# Mutating a minibinder against an antibiotic biosynthesis monooxygenase family protein

The target is an antibiotic biosynthesis monooxygenase family protein from Alphaproteobacteria, or possibly one domain of it.

Target sequence: MRLLSRNMNAYRLQEREMTASKQSIFRVDKFSVPAGSRDPFLAKIRETHALLDGAEGCLQNIVLEQKDGTSRYNVVTIVEWRDAEAYERAKQAAQVRHAAGGFDPKAMFATLDIEADLGNYQLL

Starting minibinder: MEDIEKMSLAELVREIFRLLKEHDIKYEKVPPDEQEGDEDGDRISHNLRKGEVYPFIRDKSKSVEENARALLESIREIIAQ

The predicted pose of the binder on its target:
Amino acid sequence: MRLLSRNMNAYRLQEREMTASKQSIFRVDKFSVPAGSRDPFLAKIRETHALLDGAEGCLQNIVLEQKDGTSRYNVVTIVEWRDAEAYERAKQAAQVRHAAGGFDPKAMFATLDIEADLGNYQLL
Amino acid sequence: MEDIEKMSLAELVREIFRLLKEHDIKYEKVPPDEQEGDEDGDRISHNLRKGEVYPFIRDKSKSVEENARALLESIREIIAQ
């Protein structure tokens, strides 16, 4: 009885952890970055993504450069948010920062000739 | 008053964003149903001067840096009006 009860508690904790992980929102941004735009774009990406490492609900923050393959996207960023509420709070905070700092991502993409494919994903 | 020809792409981007913010100017792509000619155009609009929209046509034969210089020049001309 006592051993069985501890096993049932372990299963419940494991189930809750799996359920929480399935609530994650993955923001996946893919960029086609011309060679001449690489340095100023990556400098901006490093700046904006550094702010996410301490953000509430940010579980992963990954910036990737294409190694090989046929994709037209040579830079990919992946940020995992604990749940939709964490993602929405982060999105709101970024919008406020962009407005206060005069930063318009669409103007940057146009200026640097960058194509962007922006999306949110969840675990299957 | 800066020499645009000497600015790096990073400096050009920084100055463009500074002016867009300072003068409340938007830089955006023109919707497909409003485009004229063979090239995609961009639109520069000044929120404080309603109804003023200025085209900016990116030259695909030129580098990103060369087009950024042309964009900065266009923004400065709009501001100087």
């Amino acid at each position: 009885m006592r051993l069985l009860s501890r096993n049932m508690n372990a299963y419940r904790l494991q189930e809750r952890e799996m359920t929480a992980s399935k609530q994650s929102i993955f923001r996946v941004d893919k960029f086609s970055v011309p060679a001449g735009s690489r340095d100023p774009f990556l400098a901006k990406i490093r700046e904006t993504h550094a702010l996410l490492d301490g953000a509430e609900g940010c579980l992963q923050n990954i910036v990737l450069e294409q190694k090989d393959g046929t994709s037209r996207y040579n830079v990919v960023t992946i940020v995992e948010w604990r749940d939709a509420e964490a993602y929405e709070r982060a999105k709101q905070a970024a919008q406020v920062r962009h407005a206060a700092g005069g930063f318009d991502p669409k103007a940057m993409f146009a200026t640097l000739d960058i194509e962007a494919d922006l999306g949110n994903y969840q675990l299957l | 008053m800066e020499d645009i020809e000497k600015m790096s792409l990073a400096e050009l981007v920084r100055e463009i964003f500074r002016l867009l913010k300072e003068h409340d100017i938007k830089y955006e792509k023109v919707p497909p149903d409003e485009q004229e000619g063979d090239e995609d155009g961009d639109r520069i609009s000044h929120n404080l001067r309603k109804g003023e929209v200025y085209p900016f046509i990116r030259d695909k034969s030129k580098s990103v840096e060369e087009n950024a210089r042309a964009l900065l020049e266009s923004i400065r001309e709009i501001i100087a009006q």

Every structure and outcome here comes from computational prediction of the binding interface, with nothing measured.

1. The Lys29Arg variant is predicted to bind far more strongly than the starting design. Lys29, on the binder's first strand, has no lasting contact with the target. Arginine forms a salt bridge with the target's Asp113, packs against Ala110 and hydrogen-bonds to the backbone of Phe109 and Ile114. The binder's Arg58 also settles against Asp113. In this setting, arginine's longer reach and broad, hydrogen-bonding tip probably help it engage the end of the target helix. This variant becomes the baseline.

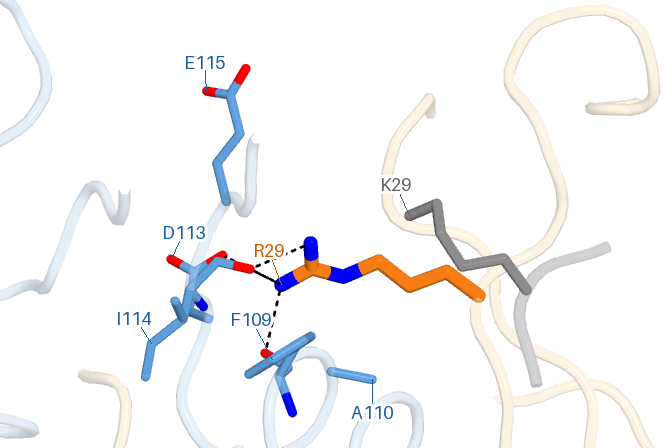
Lys29Arg near the target's Phe109, Ala110 and Asp113, with the old side chain in gray, the new one in orange and target residues in blue. In every panel, a dashed line is a polar contact in that particular model; the text counts only contacts that most of the models share.

2. Predicted affinity for the Leu20Val variant drops sharply. Leu20, in the binder's second helix, only grazes the target's Ala107, and valine just brushes Ala107 and Asp104. Farther off, the binder's Arg29 loses its hydrogen bond to Phe109 and its packing against Ala110. The larger leucine may help hold the binder in shape for those contacts, and it stays.

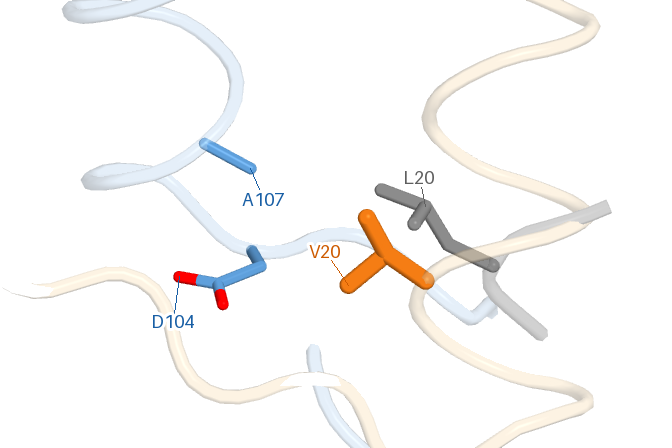
Leu20Val with the target's Asp104 and Ala107.

3. With Asp42Val, recognition of the target is expected to deteriorate badly. Asp42, on the binder's second strand, has no consistent contact with the target, and the valine variant cannot be placed on it with confidence. The contacts offer no explanation, and the baseline is unchanged.

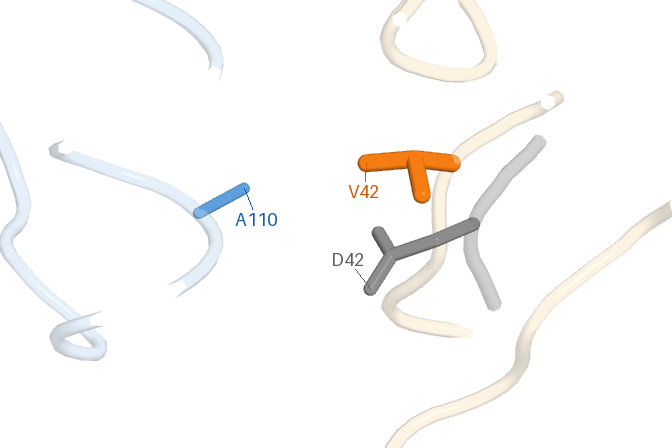
Asp42Val with the target's Ala110.

4. The Lys21Phe/Tyr27Ile/Asp42Val variant is predicted to bind more strongly than the baseline. In the binder's second helix, Phe21 keeps lysine's packing against the target's Gly101 but loses the Gly102 contact and a hydrogen bond to the Ala100 backbone. On the first strand, Ile27 covers the target's Ala107 and Ala110, as tyrosine did, and Val42 now joins it at Ala110. The binder's Glu28 gains a salt bridge with Lys106, while Arg29 trades its backbone hydrogen bonds for packing against Phe109 and Ile114. Compact nonpolar side chains plausibly suit this alanine patch, but Asp42Val fared badly alone, so context matters and no single mutation can take the credit. All three are carried forward.

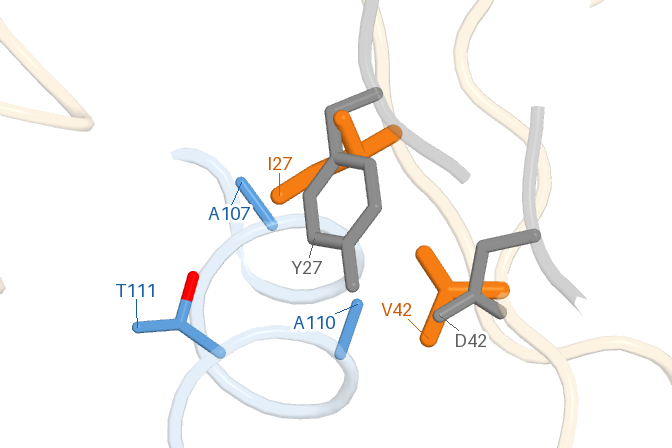
Tyr27Ile and Asp42Val with the target's Ala107, Ala110 and Thr111.

5. Predicted affinity for the Phe17Asn variant goes up. Phe17, in the binder's second helix, rests on the target's Ala107 and Met108, whereas asparagine hydrogen-bonds to the backbone of Asp104. The binder's Val13 and Ile16 now pack against Thr111, and Arg29 reaches Glu115. Removing the bulky ring may let the helix sit more snugly, while the amide finds a polar partner in the target's loop. Asn17 joins the baseline.

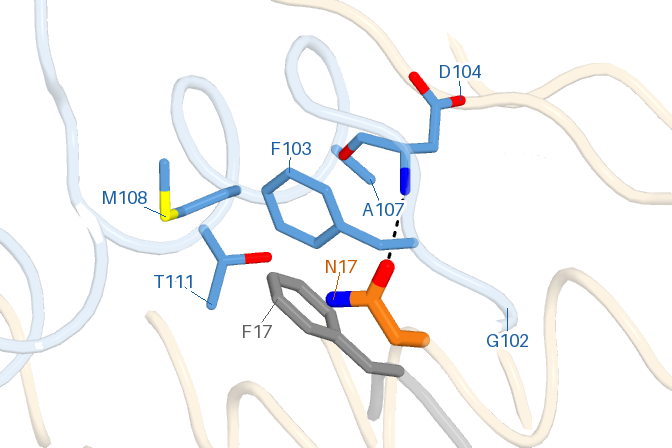
Phe17Asn with target residues including Asp104, Ala107 and Met108.

6. Should Arg14Asp be made, recognition is predicted to stay much as it is. Neither side chain at this spot in the binder's second helix holds on to the target, which probably explains why reversing the charge matters so little. The binder's Val13 picks up the target's Met108, and Glu28 loses its salt bridge with Lys106. The baseline keeps Arg14.

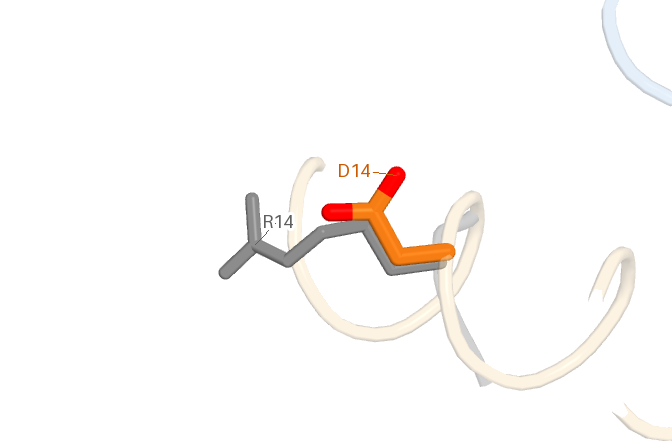
Arg14Asp, with no target residue close enough to draw.

7. The Ile16Val/Ser45Thr/Ile57Val variant is predicted to bind about as strongly as the baseline. In the binder's second helix, shortening Ile16 reduces its packing against the target's Thr111 to a light brush with Thr111 and Ala107. Positions 45 and 57, on the second and third strands, have no regular target contact before or after. The binder's Val13 gains Met108 and Asn17 gains Phe103, while Pro32 leaves Glu115. These small shifts may cancel out, and none of the mutations is kept.

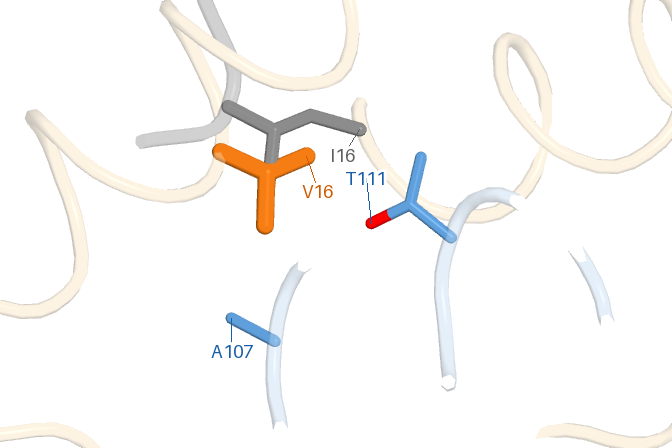
Ile16Val with the target's Ala107 and Thr111.

8. Predicted affinity for Arg29Met/Val42Thr/Arg58Gln falls steeply. In the baseline, the binder's Arg29 and the loop residue Arg58 both form salt bridges with the target's Asp113, and Val42 rests on Ala110. The variant adopts a different pose, with Met29 against the target's His98 and Ala99, Gln58 against Gly101, and Thr42 without a stable contact. Losing the positive charges around Asp113 is a plausible cause, though the more polar threonine could contribute. The baseline stands.

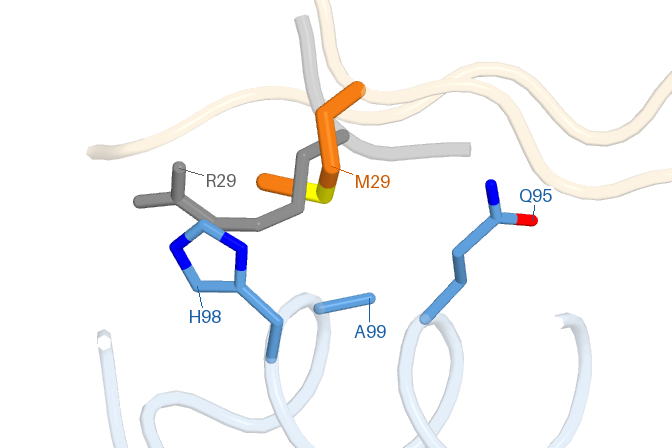
Arg29Met with the target's Gln95, His98 and Ala99, the old binder laid onto the new pose.

9. With Ala10Gly/Phe21Ile/Val64Phe, recognition is expected to suffer greatly. In the baseline, the binder's Ala10 skims the target's Pro40, Phe21 lies along the Gly102–Phe103–Asp104 loop, and Val64, in the third helix, fits against Pro34 and Leu112. No reliable placement emerges for the variant. Glycine might loosen the second helix, isoleucine might cover the loop poorly, or phenylalanine might crowd valine's spot. These possibilities cannot be separated, and all three mutations are dropped.

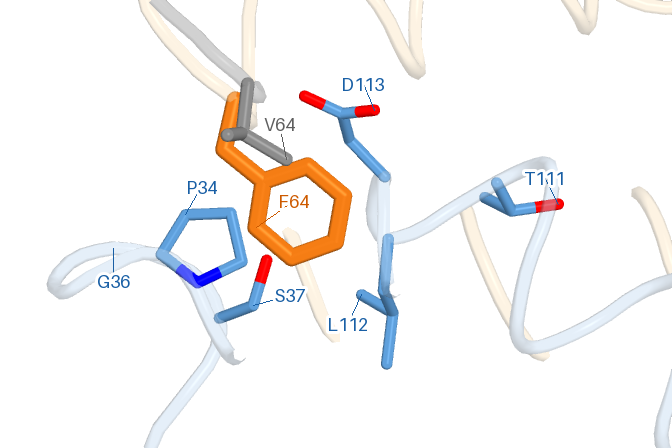
Val64Phe with target residues including Pro34 and Leu112, the variant laid onto the earlier design's pose.

10. The Asp3Pro variant binds about as strongly as the baseline in the prediction. Neither residue engages the target from this position in the binder's first helix. Proline often disrupts helices, but it is probably tolerated this close to the start of the chain. Asp3 stays.

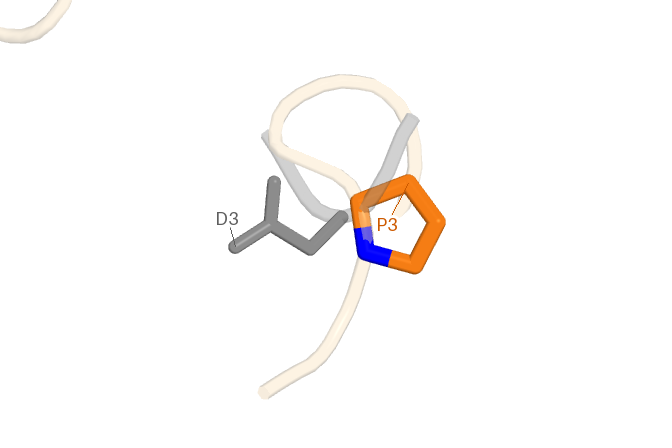
Asp3Pro, with no target residue near enough to show.

11. Predicted affinity for the Asp40Arg variant stays about the same. Asp40, in a binder loop, sits near the like-charged Asp113 of the target, and arginine turns that pairing into a salt bridge. The binder's Asn17 also gains Phe103 and Arg29 hydrogen-bonds to the Ile114 backbone, while Pro32 loses Glu115. With Arg29 and Arg58 already attending to Asp113, another positive charge may have little to add. The mutation is not adopted.

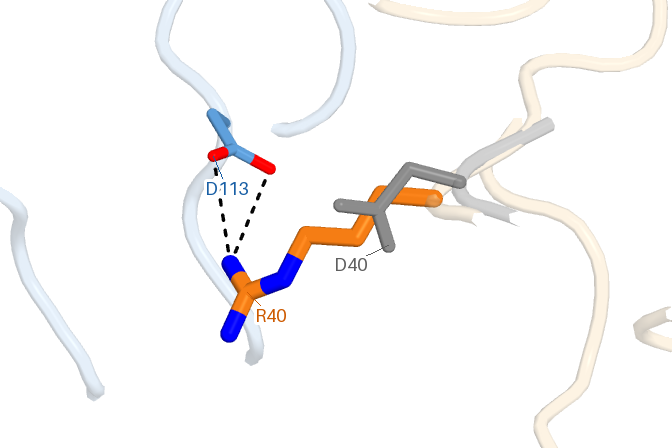
Asp40Arg with the target's Asp113.

12. Should Phe21Ala/Arg29Lys/Glu39Leu be made, predicted recognition deteriorates severely. Alanine removes the binder ring that covers the target's Gly102 to Asp104. Lysine keeps the charge at position 29, where arginine pairs with Asp113, and leucine replaces a binder loop residue with no persistent target contact. The variant's position on the target is too uncertain to read new contacts. Losing the ring is a reasonable suspect, but this trial does not isolate it. The baseline is retained.

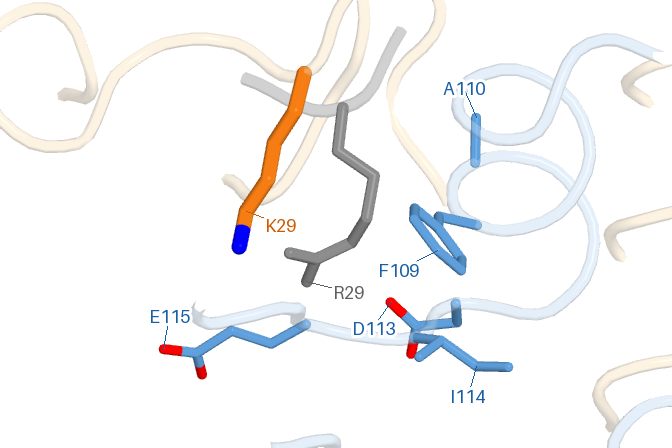
Arg29Lys with target residues including Ala110 and Asp113, the variant laid onto the earlier design's pose.

13. The Asn17Tyr/Ile27Val/Val64Leu variant is predicted to bind far less strongly than the baseline. The binder's Tyr17 gives up the hydrogen bond to the target's Asp104 and packs against Ala107 and Met108, as Phe17 once did. Val27 swaps packing on Ala107 and Ala110 for a backbone-to-backbone hydrogen bond with Ala107. Leu64 keeps Leu112 but shifts from Pro34 to Gly36 and Ser37. Although Arg29 gains a hydrogen bond to the Ile114 backbone, the binder's Leu9 loses Pro40, and Val13 and Ile16 lose Thr111. This partly reverses trial 5, suggesting that a ring at position 17 props the helix away, though the other mutations may share the blame. None is kept.

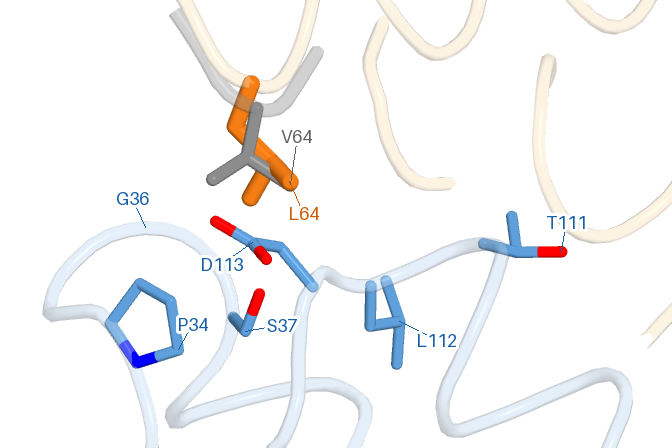
Val64Leu with target residues including Pro34, Gly36, Ser37 and Leu112.

14. Predicted affinity for the Ile27Gln variant goes down by a wide margin. The binder's Ile27 packs against the target's Ala107 and Ala110, and with glutamine no convincing arrangement of the complex is found. Alanine side chains offer an amide no hydrogen-bonding partner, so this spot probably needs a largely hydrophobic residue. Ile27 remains.

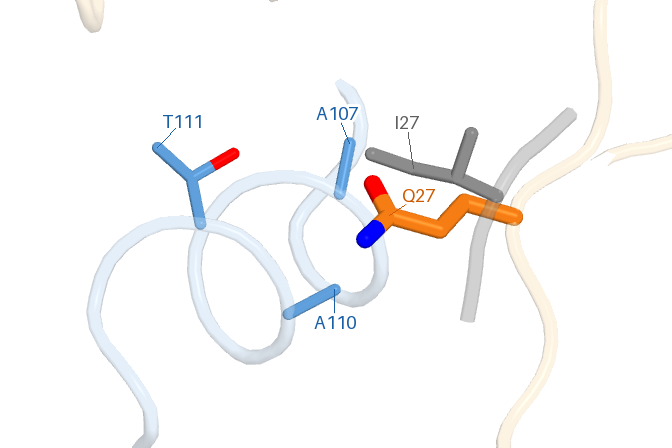
Ile27Gln with the target's Ala107, Ala110 and Thr111, the variant laid onto the earlier design's pose.

15. With Glu52Lys, recognition is expected to continue essentially unaltered. This binder loop position makes no sustained target contact with either charge, so the swap likely goes unnoticed at the interface. The baseline keeps Glu52.

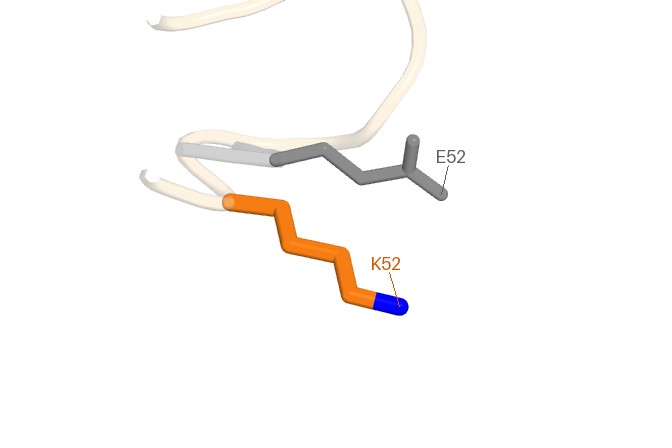
Glu52Lys, with no target residue within drawing range.

16. The Lys26Asp variant is predicted to bind about as well as the baseline. Lys26, on the binder's first strand, makes only glancing contact with the target's Asp104, and aspartate puts a like charge nearby. The binder's Glu28 loses its salt bridge with Lys106, and Pro32 loses Glu115. That these changes cost so little suggests that the contacts are peripheral. Lys26 stays.

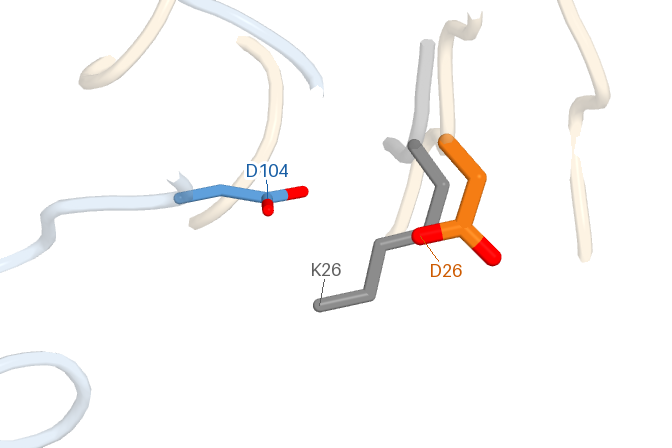
Lys26Asp with the target's Asp104.

17. Predicted affinity for the Arg29Lys variant is roughly unchanged. The binder's lysine loses contact with the target's Phe109 and Glu115, but keeps the Asp113 salt bridge and the packing against Ala110 and Ile114. Lysine had no such hold in the starting design, so the mutations adopted since may help position it. The result also points to Phe21Ala, Glu39Leu or the combination as the problem in trial 12. The baseline keeps arginine.

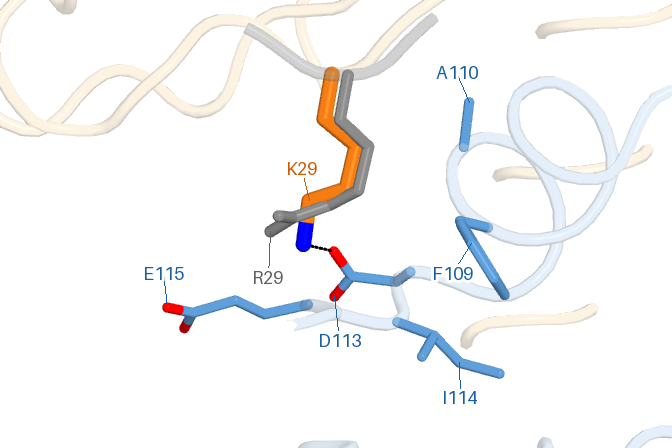
Arg29Lys with the target's Phe109, Ala110, Asp113, Ile114 and Glu115.

18. Should Arg29Tyr be made, recognition is predicted to deteriorate. The binder's tyrosine still packs against the target's Ile114 and Glu115, but it loses Phe109 and Ala110 and replaces the Asp113 salt bridge with a hydrogen bond. Elsewhere on the binder, Val13 gains Met108 and Asn17 gains Phe103, while Glu28 loses Lys106. Since lysine is tolerated in this background, the missing positive charge is a likely cause. Arg29 stays.

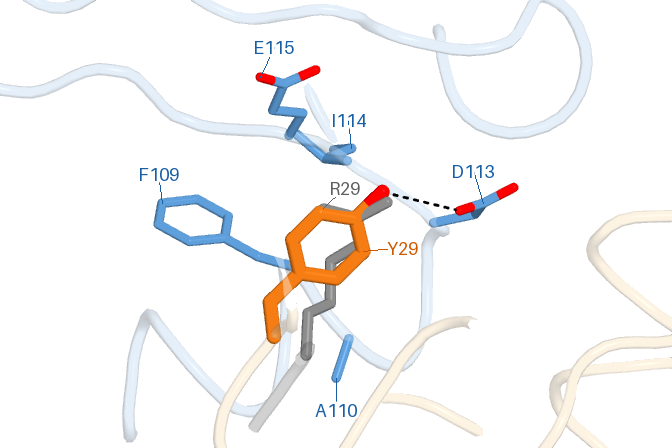
Arg29Tyr with the target's Phe109, Ala110, Asp113, Ile114 and Glu115.

The best design overall comes from trial 5 and carries Phe17Asn/Lys21Phe/Tyr27Ile/Lys29Arg/Asp42Val. It is predicted to bind far more strongly than the starting design, with a confidently modelled interface.

Final minibinder: MEDIEKMSLAELVREINRLLFEHDIKIERVPPDEQEGDEDGVRISHNLRKGEVYPFIRDKSKSVEENARALLESIREIIAQ

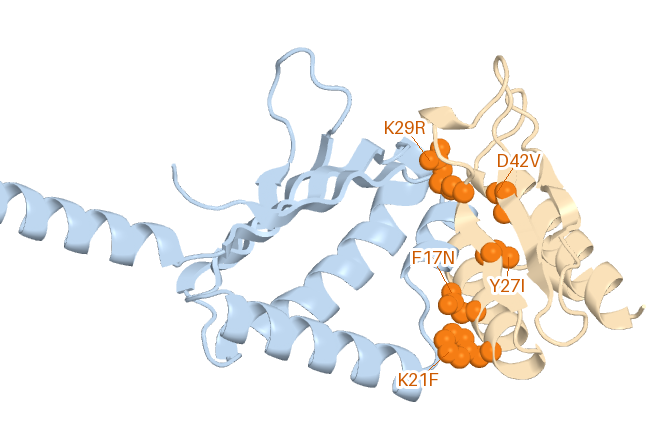
The whole final complex, with the target in pale blue, the binder in pale orange and the side chains that differ from the start as orange spheres.

The predictions favor a binder that covers the target's helix from Lys106 to Leu112 with nonpolar side chains and meets the loops at either end. The binder's Ile27 and Val42 cover the alanine patch, although valine is favored only alongside the mutations at 21 and 27. Leu9, Val13, Ile16, Val64 and Leu71 form a hydrophobic face against the target's Thr111, Leu112, Pro34 and Pro40.

At the target's Asp113, the predictions favor positive charge at binder position 29, backed by Arg58. Arginine works in both backgrounds tested, and lysine matches it only in the later one. At the target's Gly102 to Asp104 loop, they favor a small hydrogen-bonding asparagine at binder position 17 beside a phenylalanine at 21, though that ring is never tested alone.

The clearest things to avoid in the binder are glutamine at 27, a shorter side chain at 20, an uncharged residue at 29 and an aromatic ring at 17. Larger residues at 64 and smaller ones at 21 appear only in combinations that fare poorly, so they call for caution. Changing the charge at 3, 14, 26, 40 or 52 makes little predicted difference.